Engineer: What holds this starting design against its target, a putative hemerythrin-like metal-binding protein from Terasakiella?

Target: MIKFDDSFMLECEEIDKDHAWLNQLAEDISAAIDEDRAEDCAELARRFVSLCKKHFGAEESLLKRAGYPDAQHHHEHHQSLYGKMETIVKLGEAAATNELARKSLKKEVFYLLMDDIINEDLSFKEFVHKMSKAQAKA

Starting 66-residue minibinder: NSLERMLEAASSVFRAKVREKASRMSGEKARRFAYRHERYLPYFERAVRKNGPSALRFFMLFIDVL

A model of the two together, with the target as the first chain:
């Protein structure tokens, strides 16, 4: 069983930092569209997806080390998201010239972030909090 | 307490927009849509109470794409 020491807890803080960066990229995409800079969306979407992939890897490593019961299911869920991430990149490339692509891009980015990143990570954070609390008392 | 009032206003707008969108859907689809979005609201409320104006801005942007 893994020890929830200071090193492990610092890595959990990096996961929170990833969320802050992902939130900022989603806001930047929205701003680019609203401010008639949709040509910026191709790069912003690629950065968002790149950070998603990095985040998934770091999170999965922590889940395994923590003995999180749903770690395998979490991994399978992340694998299912690569199609959505590919769609986001393509929508970003189309955003400069296609109004529907701009609208779809905003929606796909915010929903991926809410459903498949933030919501899933809250369950893990609750698990870590509960386990670290139990470890301290024991 | 202006942040809490702004959060209450944003939450009210969110719920109204979810209800309006759901009203244009079939019964089962409407229920799935409402359930999905009910899960988001406690998260946003907690985030705004914890992190203040930056989390409220993010919540309002989500309402805009809803």
């Amino acid at each position: 069983m893994i020890k929830f020491d200071d090193s492990f807890m610092l890595e959990c803080e990096e996961i929170d930092k990833d969320h802050a960066w992902l939130n900022q990229l989603a806001e930047d995409i929205s701003a680019a569209i609203d401010e008639d800079r949709a040509e910026d969306c191709a790069e912003l979407a690629r950065r968002f997806v790149s950070l998603c992939k990095k985040h998934f890897g770091a999170e999965e490593s922590l889940l395994k080390r923590a003995g999180y019961p749903d770690a395998q299911h979490h991994h399978e869920h992340h694998q299912s998201l690569y199609g959505k991430m590919e769609t986001i990149v393509k929508l970003g490339e189309a955003a400069a010239t296609n109004e529907l692509a701009r609208k779809s891009l905003k929606k796909e980015v915010f929903y991926l972030l809410m459903d498949d990143i933030i919501n899933e990570d809250l369950s893990f954070k609750e698990f870590v909090h509960k386990m670290s609390k139990a470890q301290a008392k024991a | 307490n202006s942040l809490e009032r702004m959060l209450e206003a944003a939450s009210s707008v969110f719920r109204a927009k979810v209800r309006e969108k759901a009203s244009r859907m079939s019964g089962e689809k409407a229920r799935r849509f409402a359930y999905r979005h009910e899960r988001y609201l406690p998260y946003f409320e907690r985030a705004v109470r914890k992190n203040g104006p930056s989390a409220l801005r993010f919540f309002m942007l989500f309402i805009d794409v809803l």

Analyst: The binder's second and third helices rest on a helical face of the target. Binder residues Y40, Y43, F44, F58, L61, F62 and V65 cover a largely nonpolar patch around target F110 and M114. Binder H37 hydrogen-bonds to target Y111 and Y40 to target D115, while binder R36 and D64 form salt bridges with target D115 and K106, respectively. Every structure and outcome here is a computed prediction, with nothing measured in a lab.

Engineer: Could the first trial, R36->L/Y40->N/F62->R, strengthen binding?

Analyst: No, predicted binding falls sharply, and the binder has no reliable placement. The substitutions remove R36's charge, shorten Y40 and put a charge where F62 meets target F110, Y111 and M114. Any of these could be responsible. The starting design remains the parent, meaning the best so far.

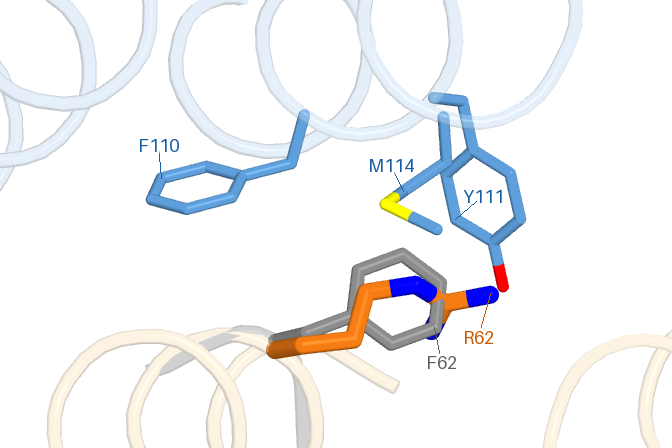
F62->R, laid onto the parent's pose near target F110, Y111 and M114, with the old side chain gray, the new one orange and target residues blue. Each close-up shows one of several predicted models, with close polar atoms joined by dashes; the text goes by what most predictions agree on, which may be fewer bonds.

Engineer: Assume F58->Y/L61->R/V65->L is introduced. Is binding predicted to drop?

Analyst: Yes, steeply, with no dependable pose. All three original residues touch target F110. Adding a hydroxyl, a charge and extra bulk around that ring may spoil a close nonpolar fit, though their effects can't be separated.

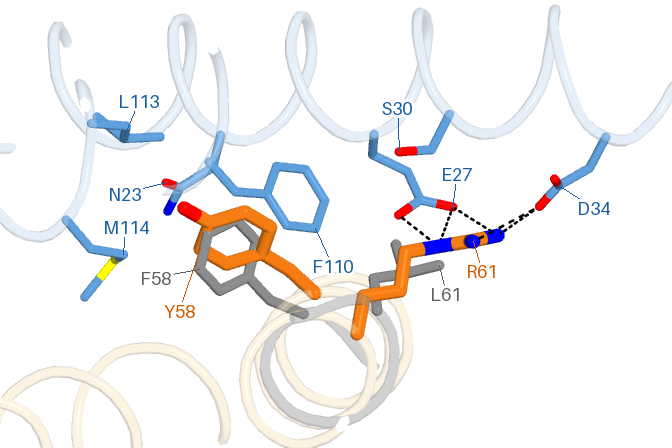
F58->Y and L61->R, with target residues including E27, F110 and L113.

Engineer: Up, down or flat: how does F62->L affect binding?

Analyst: Far down in the prediction, and the placement is again uncertain. This lone substitution keeps the position nonpolar, so greasiness alone seems insufficient. The broad phenylalanine ring probably fills the space against target F110, Y111 and M114 in a way leucine cannot.

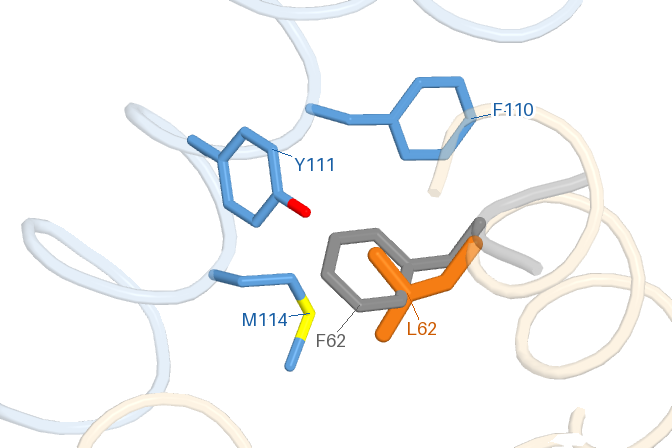
F62->L beside target F110, Y111 and M114.

Engineer: Could R46->K/L66->I improve binding?

Analyst: Yes, predicted binding improves, and this becomes the parent. R46 grazes target L122, whereas K46 has no persistent partner here. At the binder's tip, L66 brushes target Y111, and I66 brushes both K107 and Y111. Binder F58 also loses contact with target M114. These small shifts don't explain the gain.

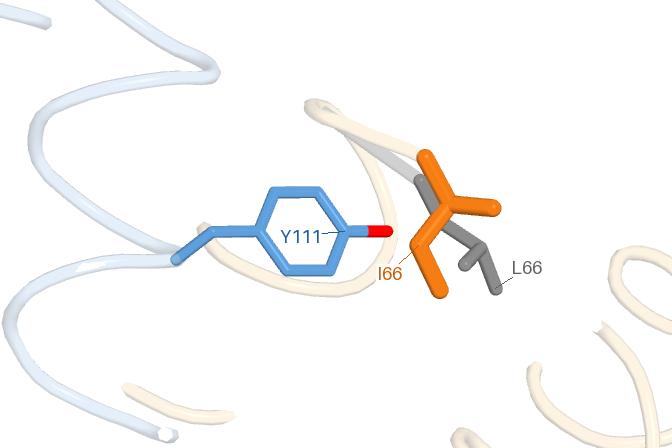
L66->I near target Y111.

Engineer: Suppose the parent takes R36->E/R39->Y. Is binding expected to fall?

Analyst: Yes, it is predicted to fall. R36 lies against target Y111 and pairs with D115, while E36 keeps neither contact, plausibly because D115 repels it. Position 39 trades a faint touch on target N119 for one on I118. Binder Y40 also loses its hydrogen bond to D115, so the disturbance seems to spread.

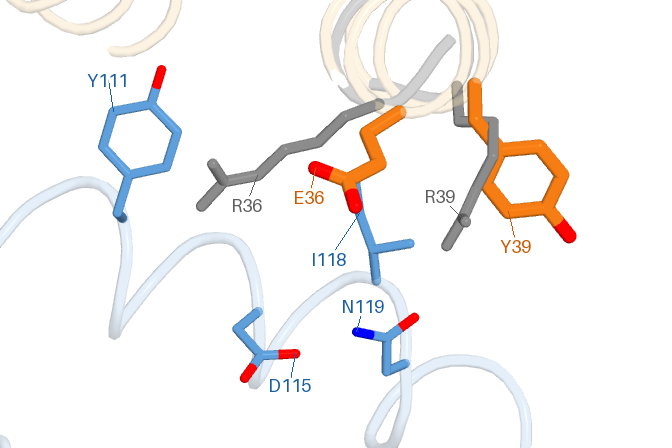
R36->E and R39->Y, with target Y111, D115, I118 and N119.

Engineer: Is Y40->R up, down or flat?

Analyst: Sharply down, with no trustworthy pose predicted. In the parent, Y40 rests against target Y111, M114 and D115 and hydrogen-bonds to D115. Arginine could in principle pair with that aspartate, but apparently cannot replace a ring that supplies both packing and a well-placed hydroxyl.

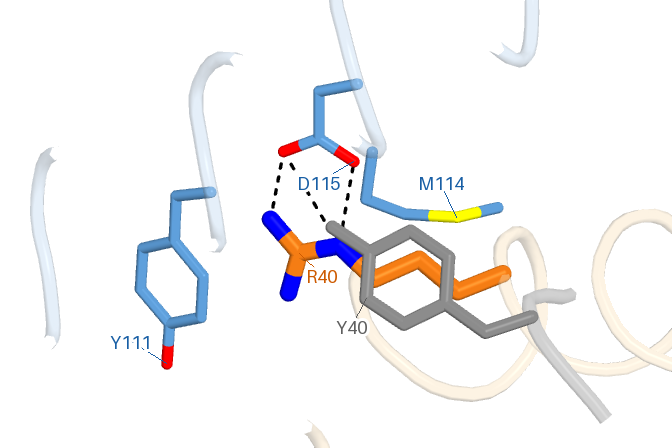
Y40->R beside target Y111, M114 and D115.

Engineer: Might R36->E/F58->L/F62->Y tighten binding?

Analyst: No, modelled binding is far weaker and the pose is unresolved. Besides reversing the charge near target D115, this removes F58's ring from target N23, F110 and L113 and adds a hydroxyl to the closely fitted F62. No one substitution can be singled out.

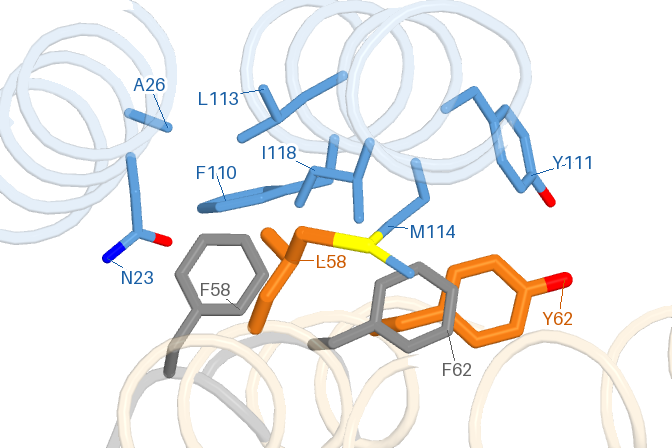
F58->L and F62->Y, with target residues including N23, F110, Y111 and M114.

Engineer: With A34->V/F44->L/D64->E, is binding predicted to drop?

Analyst: No, it's predicted to rise, and all three pass into the new parent. Binder position 34 stays clear of the target, and L44 keeps F44's contact with target M114. E64 retains the salt bridge to target K106, though it approaches the like-charged target D34. Binder F58 regains M114 and L61 reaches target S30, suggesting a snugger fit for the third helix, with the credit undivided.

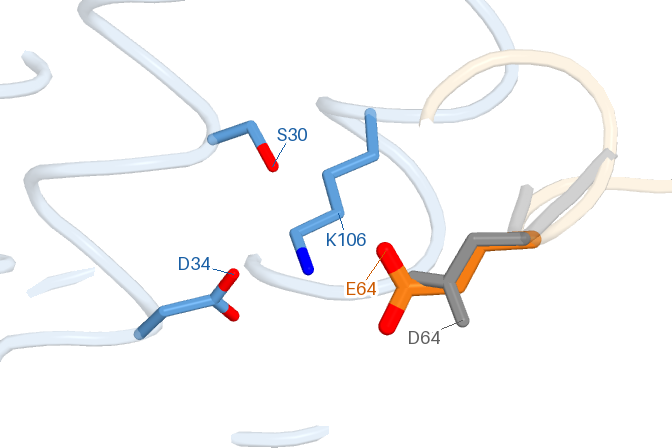
D64->E, with target S30, D34 and K106.

Engineer: Which way does R36->Q/R39->I move binding: up, down or flat?

Analyst: About flat in the prediction, so the parent stays. Q36 only skims target D115, giving up the salt bridge and the Y111 contact, and I39 loses R39's faint touch on N119. The bridge therefore looks dispensable here. Together with the glutamate variants, this suggests position 36 tolerates a neutral residue better than an acid.

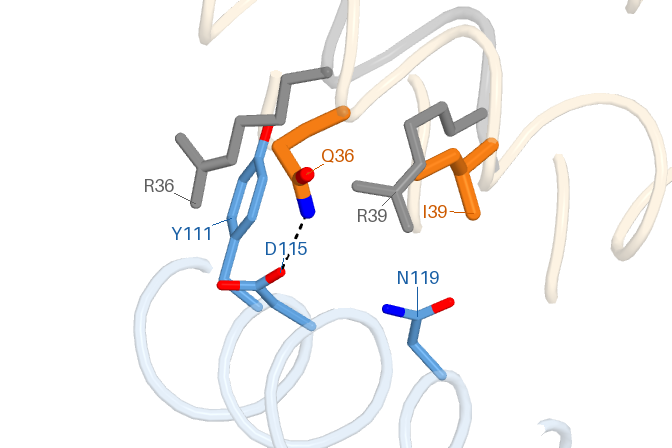
R36->Q and R39->I, with target Y111, D115 and N119.

Engineer: Could Y43->I/L44->Y boost binding?

Analyst: No, predicted binding weakens. Y43 spans target M114, I118 and L122, while I43 reaches only I118. Y44 still meets M114, but binder L61 loses target S30 and E64 loses its bridge to K106. The larger residue at 44 may nudge the third helix, although the pair leaves that uncertain.

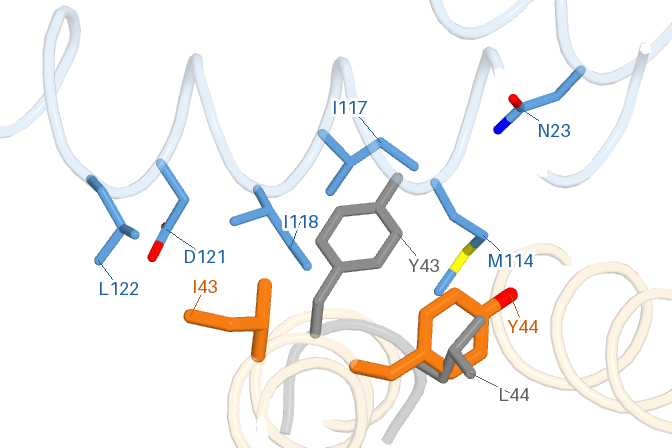
Y43->I and L44->Y, with target residues including M114, I118 and L122.

Engineer: Assume Y43->V alone. Is a drop predicted?

Analyst: No, predicted binding rises, making this the parent. Valine also keeps only target I118, but binder Y40 now reaches I118 too, while F58 loses target E27. A small side chain may let the second helix settle closer. Since V43 and I43 touch the same residue, this also casts suspicion on L44->Y in the previous trial.

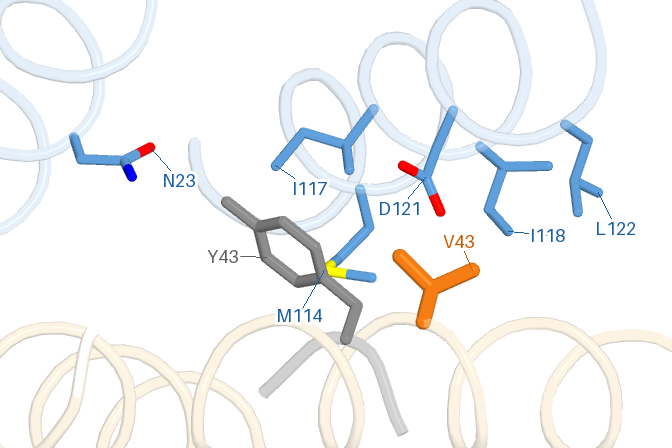
Y43->V, with target residues including M114, I118 and L122.

Engineer: Up, down or flat for S2->E/V43->F/K46->R?

Analyst: Down, as predicted against the new parent. Position 2 is off the interface either way. F43 leaves target I118 for N119 and L122. In this parent K46 forms salt bridges with target D121 and E126, and R46 holds neither. Bulk at 43 may push this end of the helix away.

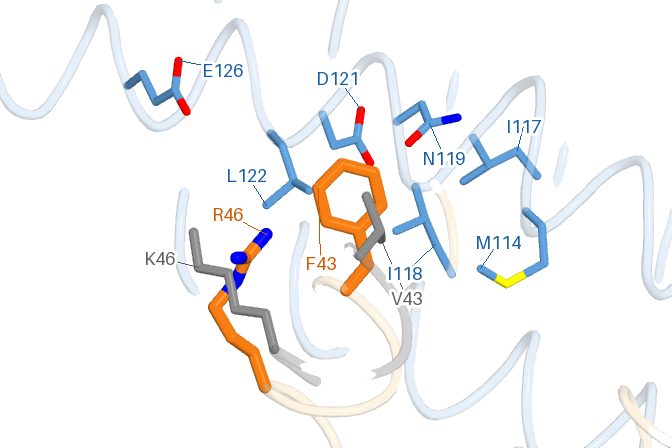
V43->F and K46->R, with target residues including I118, D121, L122 and E126.

Engineer: Could S2->E/R19->A/K46->R raise affinity?

Analyst: No, predicted affinity stays about level, and the parent stands. Positions 2 and 19 have no lasting target contact. R46 keeps the D121 bridge but not the one to E126, and binder K50 nears the like-charged target K125. With S2->E and K46->R tolerated here, V43->F becomes the likelier cause of the preceding drop.

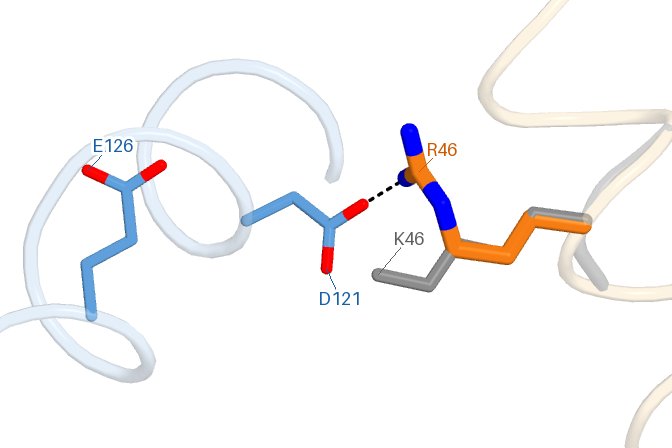
K46->R beside target D121 and E126.

Engineer: If R39->V/F62->V/I66->F goes in, is binding expected to drop?

Analyst: Yes, the predicted loss is large, and no pose is convincing. R39 lies against target I118 in the parent, and I66 just grazes Y111. Either change could matter, but shrinking F62 is the main suspect, because leucine there is already very damaging by itself.

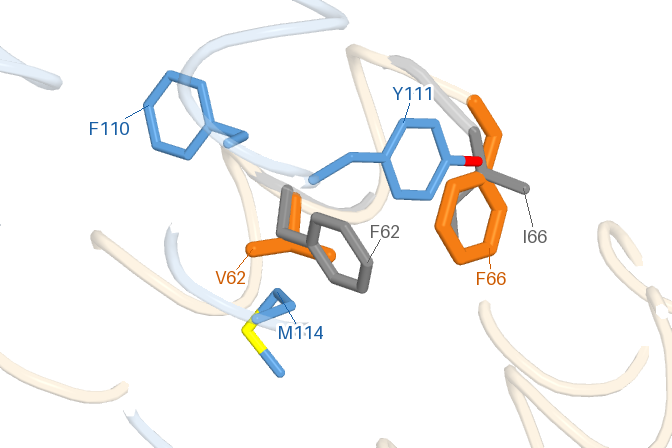
F62->V and I66->F, with target F110, Y111 and M114.

Engineer: Does R36->Y/R39->F/Y40->I send binding up, down or flat?

Analyst: Far down in the prediction, despite new contacts. Y36 touches target Y111 and I118 and replaces the D115 salt bridge with a hydrogen bond, while F39 adds L122 to its I118 contact. I40 keeps M114 and I118 but loses Y111 and the hydrogen bond to D115, and binder V43 comes off I118. Extra rings nearby apparently don't compensate for losing Y40, though its role isn't isolated here.

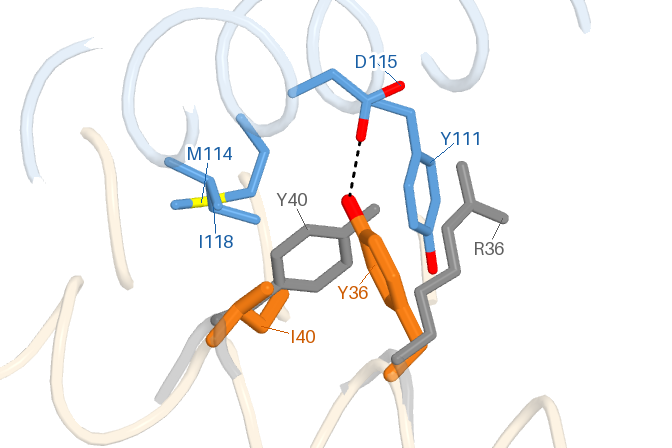
R36->Y and Y40->I, with target Y111, M114, D115 and I118.

Engineer: Could H37->Y enhance binding?

Analyst: No, computed binding falls heavily, and the binder has no credible placement. H37 both leans on target Y111 and hydrogen-bonds to it. Tyrosine is longer and puts its polar group elsewhere, so it probably cannot reproduce that geometry.

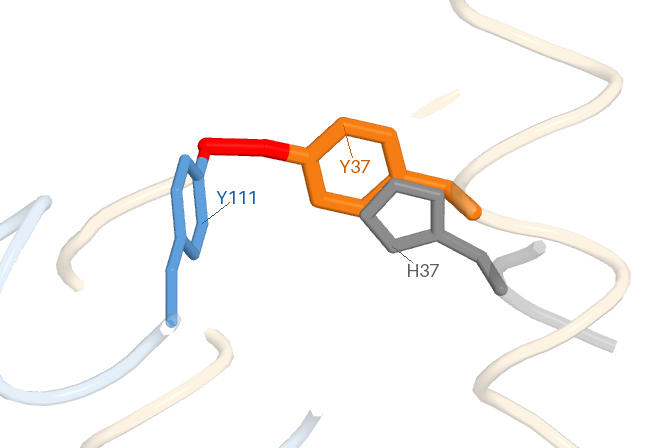
H37->Y beside target Y111.

Engineer: Which design is best overall?

Analyst: The parent carrying A34->V/Y43->V/F44->L/R46->K/D64->E/L66->I. Its predicted binding is far better than the starting design's, and its interface is modelled with confidence.

Final sequence: NSLERMLEAASSVFRAKVREKASRMSGEKARRFVYRHERYLPVLEKAVRKNGPSALRFFMLFIEVI

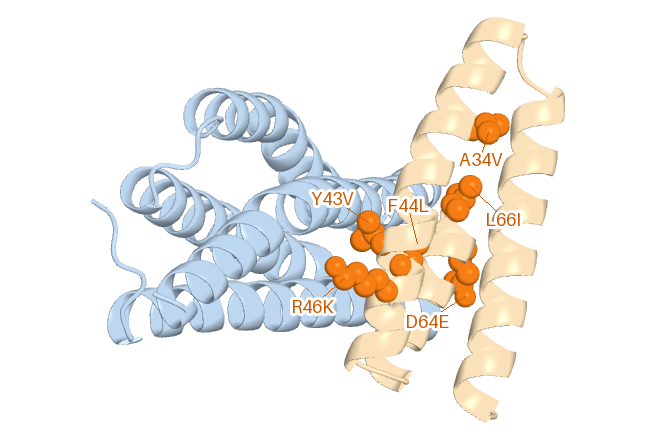
The whole final complex, with the target pale blue, the binder pale orange and side chains that differ from the start as orange spheres.

Engineer: What does this target want from a binder?

Analyst: The predictions favor a closely fitted nonpolar core over target F110, Y111 and M114. The strongest evidence comes from lone substitutions: keep phenylalanine at binder 62, tyrosine at 40 for packing and the D115 hydrogen bond, and histidine at 37 against Y111. Binder F58, L61 and V65 complete the core, though they change only in combinations. Small, nonpolar valine suits 43 beside target I118, and leucine serves at 44 against M114.

At the rim, the favored design sets positive side chains against target acids: R36 with D115, K46 with D121 and E126, and R57 with E27. Positions 36 and 46 appear to have some latitude. Its E64 sits near target D34 and no longer shows the K106 bridge, so that acid's value is unclear. The predictions argue against replacing the rings at 37, 40 and 62 and, less directly, against charge in the core, an acid facing D115, or a bulky ring at 43.